# A nanobody against alpha-ribazole phosphatase

The starting design is a 113-residue nanobody that sits against bacterial alpha-ribazole phosphatase mainly through its CDR2 and CDR3 loops. All structures and binding effects here are computed predictions, not experimental findings.

Target sequence: MQLYLIRHPTPQVAMGICYGRTDLALAGDVAAAAARIAPQLPTQAPLFTSPLQRCRQLADALHPAPRSDPRLREMNFGAWEMRPWNQIQREALDGWAADPLGYAPPGGESVAQLQARVQDFVMELRREGLEHAALVTHAGVLKVIVGHSRQLPAREWMALKFEYESVICVSIQ

Starting nanobody: QVQLQESGGGLVQAGGSLRLSCAASGNTSSIIEMGWYRQAPGKEREFVAAIILWWPDEYADSVKGRFTISRDNAKNTVYLQMNSLKPEDTAVYYCASDFGEYWGQGTQVTVSS

In silico complex, binder last:
Amino acid sequence: MQLYLIRHPTPQVAMGICYGRTDLALAGDVAAAAARIAPQLPTQAPLFTSPLQRCRQLADALHPAPRSDPRLREMNFGAWEMRPWNQIQREALDGWAADPLGYAPPGGESVAQLQARVQDFVMELRREGLEHAALVTHAGVLKVIVGHSRQLPAREWMALKFEYESVICVSIQ
Amino acid sequence: QVQLQESGGGLVQAGGSLRLSCAASGNTSSIIEMGWYRQAPGKEREFVAAIILWWPDEYADSVKGRFTISRDNAKNTVYLQMNSLKPEDTAVYYCASDFGEYWGQGTQVTVSS
């Protein structure tokens, strides 16, 4: 299956603010973003989206009937959400640095929990027998999917970088 | 207990390029963020760019598309590639870690018109 991975456009949020599950609005023109992305997608492929509005609004502009799935949400940073990174307590940041896969912010999720729900979605999607599919989602989800596709170790796929509105095609066996 | 040392500053003509380096030493295993700040004469220190664990790289609006931050984990070194330099980019550039808990000594960047 050929999977077209799309990162949402720039959200409306101040620089240096932690966010993930918070349902931020888009900063820019979603129709213009869709016009740049649409030529890179296969015609008539099923499109799946995170339910968060920064993804859903782009998905609605790209496809007449996007399929929403909560497993495509960004990582939930819990109590860190909407705080400046420089106001998060040092002890919490040290705990995260010491165990990047297993540490969960209070009321949030760990990277390992994100990985599990994204992998569960991809496994279910494979059973549909699709030749092509498109996903409108977030950087954390893209890291999991691209990292697995390229068989990268955890420290490498966690460091992967994706531009807003980027389109990446991967093969899922 | 983190020490930061900048290098790569200098004089460059407008439109030119320069690459800054920041080497981290000491207790580097717990560093979650490394970034660049700058201070022009008579102005407050301002944010330029940062790399944060897991998080997308962050840039000040004034440098987006011109500057690129990158990291070499094997050397505990962060780089700032500065392209299409303008006279308003003239400043002392400081490396910082963990959101300003640790600071380097600074390196001068001067962009002539």

Numbering runs sequentially along each chain, without an antibody scheme. In CDR2, binder W54 occupies a largely nonpolar pocket that includes target W96, V111, L114 and M158, while binder W55 lies against target C18, Y19, F77 and W85. Binder I32 in CDR1 and F99 in CDR3 both meet target L93. Salt bridges join binder D57 to target K161, and binder D98 and E101 to target R90.

## The salt bridges and the patch around target L93

Trial 1 sets D57T+D98N against the starting design, and the prediction is worse. Both substitutions remove a negative charge, one paired with target K161 and the other with target R90. The variant cannot be placed reliably, and the two effects cannot be separated here.

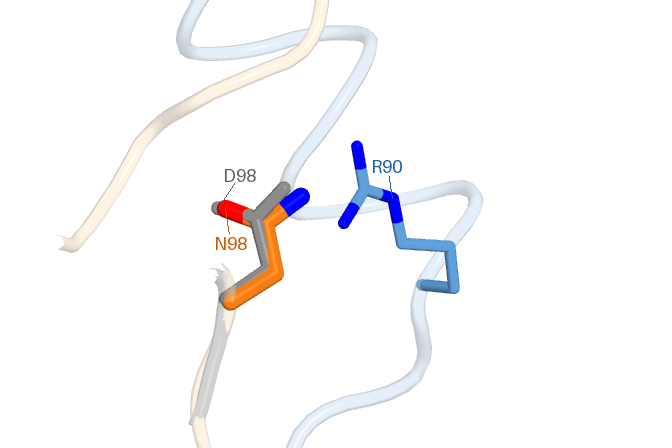
D98N beside target R90, with the variant overlaid on the earlier pose (old side chain gray, new one orange, target blue). Only one of the repeated predictions is pictured each time, with dashes for its possible hydrogen bonds; only those that persist from model to model count as bonds in the text.

Trial 2 makes F99W, which is predicted to bind more favorably than the starting design. Tryptophan keeps the contacts with target W85, N86 and L93, and its larger ring probably covers this helical patch more fully. Binder E58 also gains contact with target M15. This variant becomes the current lead.

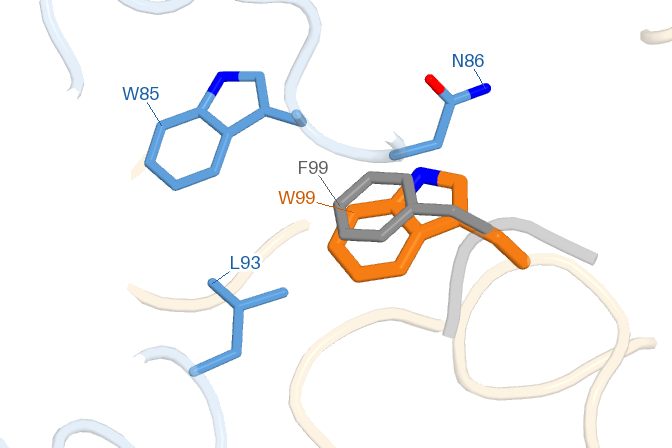
F99W with target W85, N86 and L93.

Trial 3 is I32V, which would seem to leave predicted affinity far lower. Isoleucine rests on target L93 and A97, whereas the valine variant finds no dependable pose. Valine is just one carbon smaller, which suggests that nonpolar reach matters here.

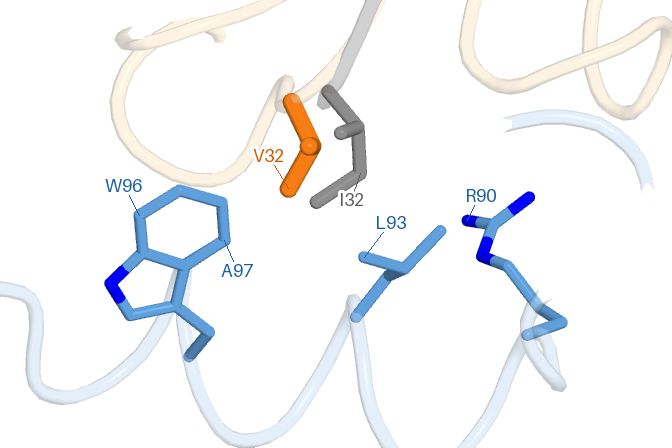
I32V with target R90, L93, W96 and A97.

## CDR2 and its surroundings

Trial 4 tests D57T alone, and the expected effect on affinity is detrimental. Threonine still touches target K161 but cannot form aspartate's salt bridge, a likely cost in this pose.

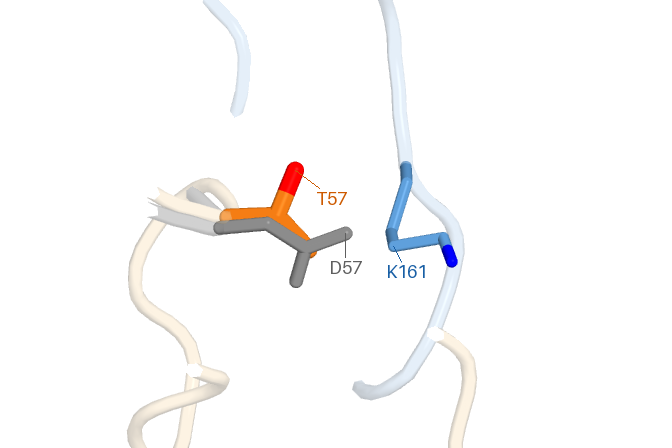
D57T beside target K161.

Trial 5 applies D57T+D98N to the current lead, and the computed result is far worse. Target K161 and R90 each lose an acidic partner, and no reliable pose emerges. Since D57T alone costs less, D98N appears to add to the damage in this setting.

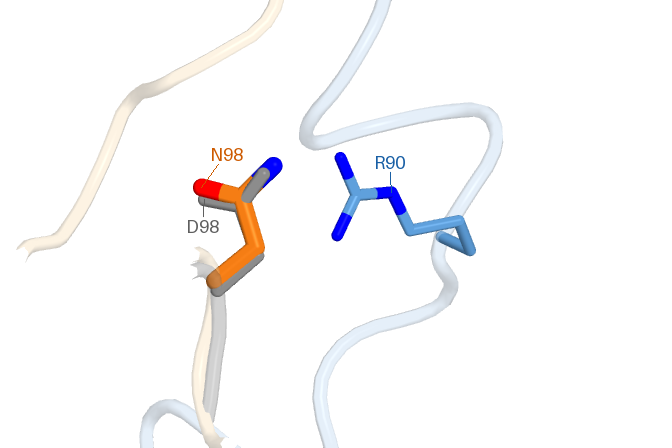
D98N beside target R90, with the variant superimposed on the earlier pose.

Trial 6 combines I32V+W54M, and the modelled variant binds far less favorably than the current lead. Methionine replaces a broad ring that touches target M75, F77, W96 and the rest of the pocket. Its own placement is uncertain, and because I32V is already very harmful alone, the share due to W54M is unknown.

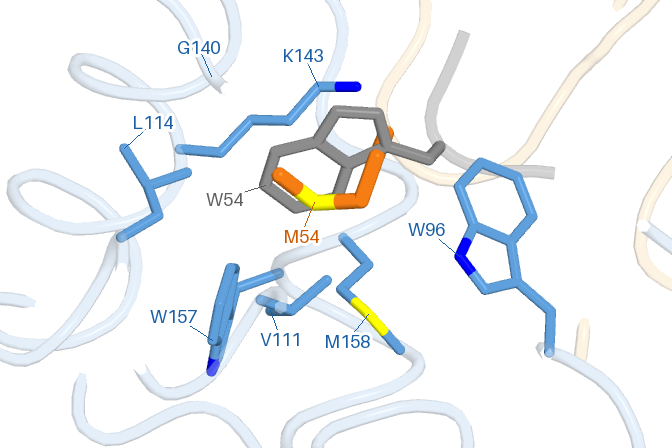
W54M among target W96, V111, L114, G140, K143, W157 and M158.

Trial 7 makes E58D, which appears to lower predicted affinity. Glutamate lies against target M15 and hydrogen-bonds to the backbone of target G16, a bond that aspartate may be too short to hold. The nanobody shifts, leaving its D58 grazing target N86 and Q89. Contacts form with target R155, but binder I32 leaves target L93 and binder I52 leaves target W85.

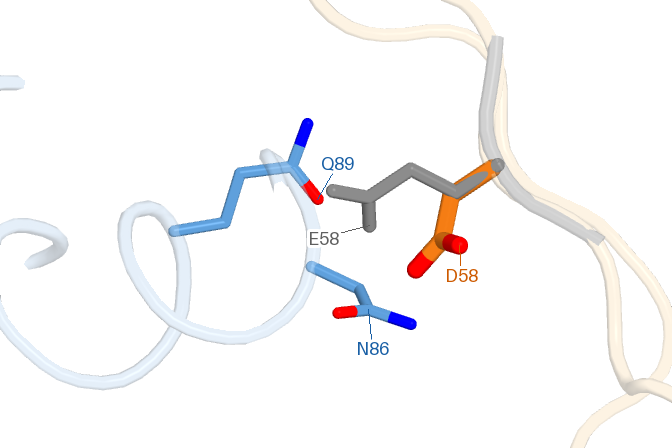
E58D near target N86 and Q89, with the old binder overlaid on the new pose.

Trial 8 introduces P56H+D57T, with a beneficial predicted effect on affinity. Proline only brushes target R7, whereas histidine rests against target W85, and threonine stays beside target K161. The pose shifts: binder I32 gains target R90, and binder W54 trades target M75, F77 and V111 for A97 and P100.

D57T alone hurts the same lead, so P56H makes the difference in this pair, perhaps through ring-to-ring contact or a backbone freed from proline. Both substitutions join the current lead.

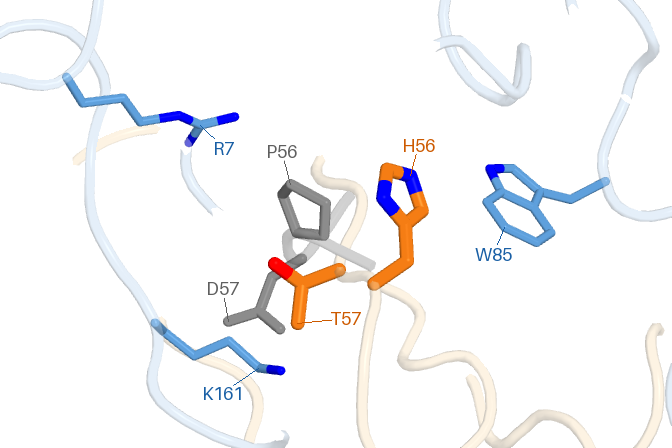
P56H+D57T with target R7, W85 and K161.

## The nonpolar contacts

Trial 9 compares I32N with the current lead, and the prediction is worse. Asparagine keeps target L93 and adds a hydrogen bond to target D94, but loses isoleucine's contact with target R90. The polar bond apparently does not repay the lost nonpolar bulk.

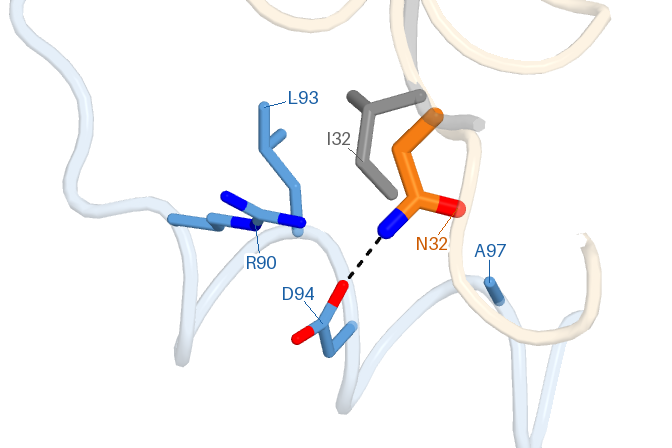
I32N with target R90, L93, D94 and A97.

Trial 10 makes W99L, which is predicted to bind far less favorably than the current lead. Tryptophan spans target W85, N86 and L93, while the leucine variant has no trustworthy placement. Together with the gain from F99W, this suggests that the patch rewards a broad aromatic face more than hydrophobicity alone.

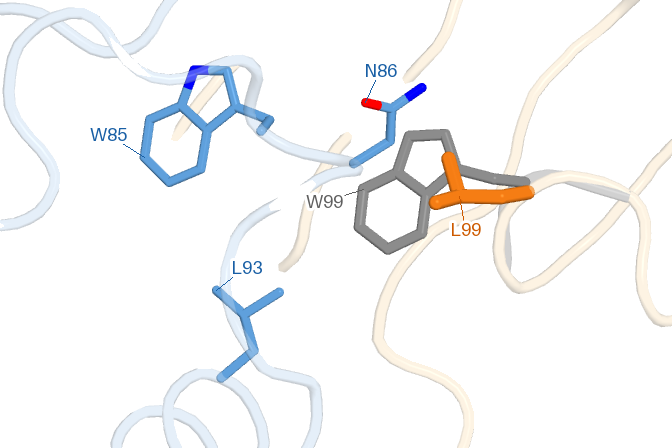
W99L with target W85, N86 and L93, the variant overlaid on the earlier pose.

Trial 11 is W55F, which seems to leave computed affinity lower. In the current lead, binder W55 fills the pocket at target M75, F77, W96, V111, G140 and K143. Phenylalanine rests only on target W85 and W96, and its backbone keeps a hydrogen bond to target K161 but loses one to K143. The smaller ring probably cannot fill the pocket.

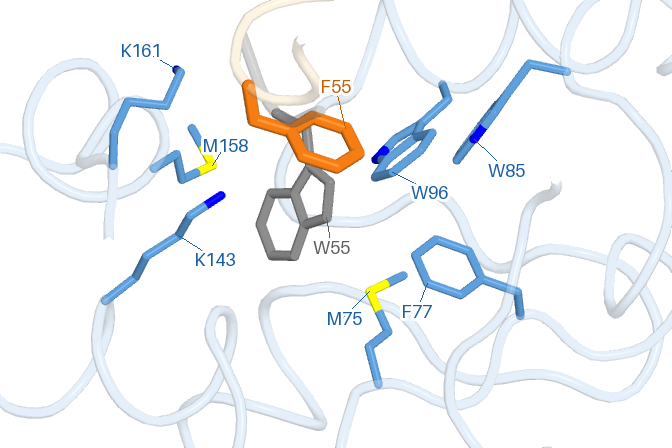
W55F among target M75, F77, W85, W96, K143, M158 and K161.

## The edges at target R90 and M15

Trial 12 tests D98N alone, and the expected effect on affinity is beneficial. The salt bridge to target R90 gives way to a glancing contact, which does not explain the gain. A neutral amide may be cheaper to withdraw from water in the shifted pose, although the same substitution appears harmful before that shift. D98N is carried into the current lead.

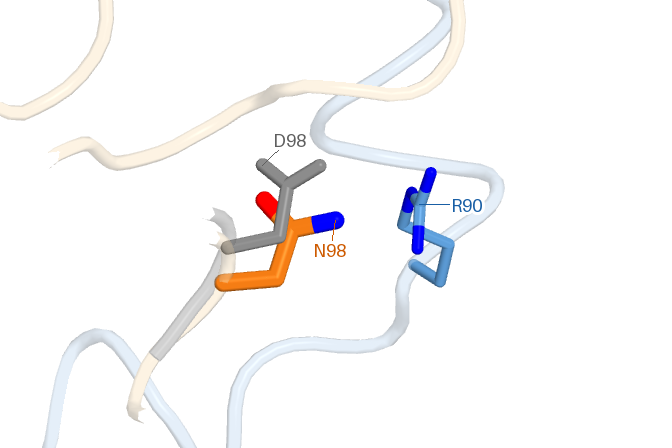
D98N beside target R90.

Trial 13 sets N98S against this lead, and the modelled result is far worse. Asparagine and serine both merely skim target R90, so the contacts do not account for the large loss.

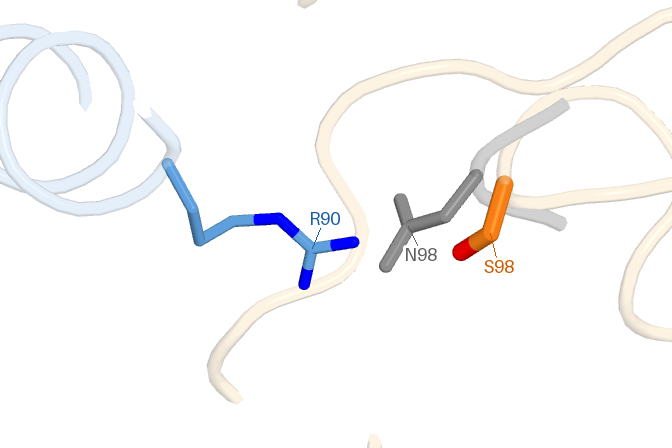
N98S beside target R90.

Trial 14 combines S30K+Y59T, and the modelled variant binds about as favorably as the current lead, which stays in place. Binder position 30 hydrogen-bonds to target R90 through its backbone, so lysine preserves that bond. Binder position 59 hardly reaches target M15 with either side chain. Elsewhere, binder W55 gains a backbone hydrogen bond to target K161 and loses contact with target F77.

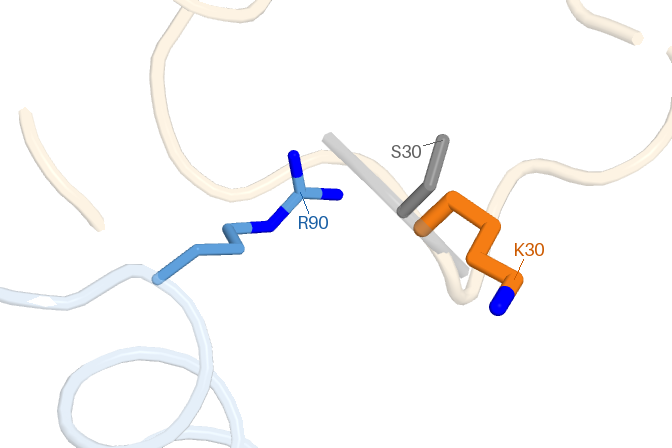
S30K beside target R90.

Trial 15 isolates Y59T, which would seem to lower predicted affinity, and it is not kept. Contact with target M15 remains marginal, but binder W54 loses its backbone hydrogen bond to target K161, so the cost may be indirect. By comparison, S30K may offset that cost in trial 14.

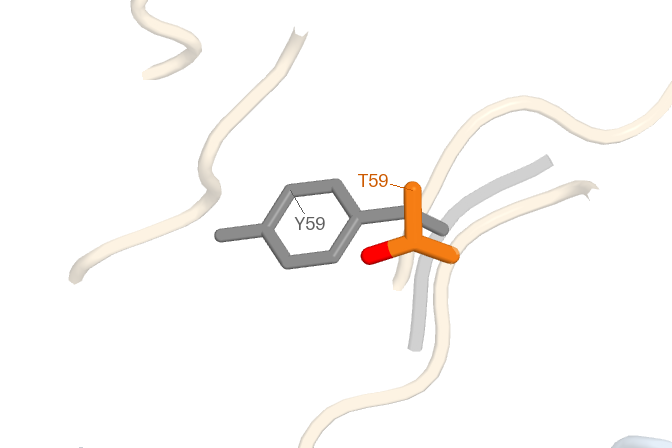
Y59T, with no target residue near enough to draw.

## The interface as a whole

The best design is the one from trial 12, carrying P56H+D57T+D98N+F99W. It is predicted to bind far better than the starting design, with moderate confidence in the modelled interface.

Final nanobody: QVQLQESGGGLVQAGGSLRLSCAASGNTSSIIEMGWYRQAPGKEREFVAAIILWWHTEYADSVKGRFTISRDNAKNTVYLQMNSLKPEDTAVYYCASNWGEYWGQGTQVTVSS

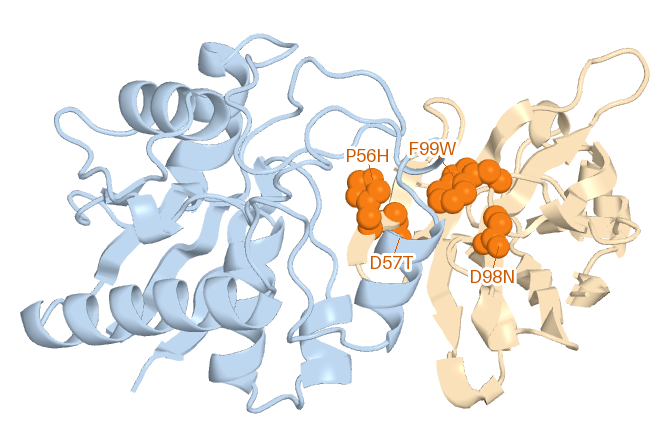
The whole final complex, with the target pale blue, the binder pale orange and the side chains that differ from the start as orange spheres.

The predictions favor large aromatic side chains at two binder positions: tryptophan at 55, in the pocket around target F77, W96 and V111, and tryptophan at 99, against target W85 and N86. Binder W54 adds contact with target W96, P100 and M158. The predictions also favor isoleucine at binder position 32 against target L93, and glutamate at 58, long enough to reach the backbone of target G16.

Histidine at binder position 56, against target W85, is favored together with threonine at 57. With that pair present, asparagine is preferred at 98, whereas without the histidine the acids at 57 and 98 are better kept. The predictions argue against smaller side chains at binder positions 32, 55, 58 and 99, and against N98S or a lone Y59T, even though those two positions scarcely touch the target.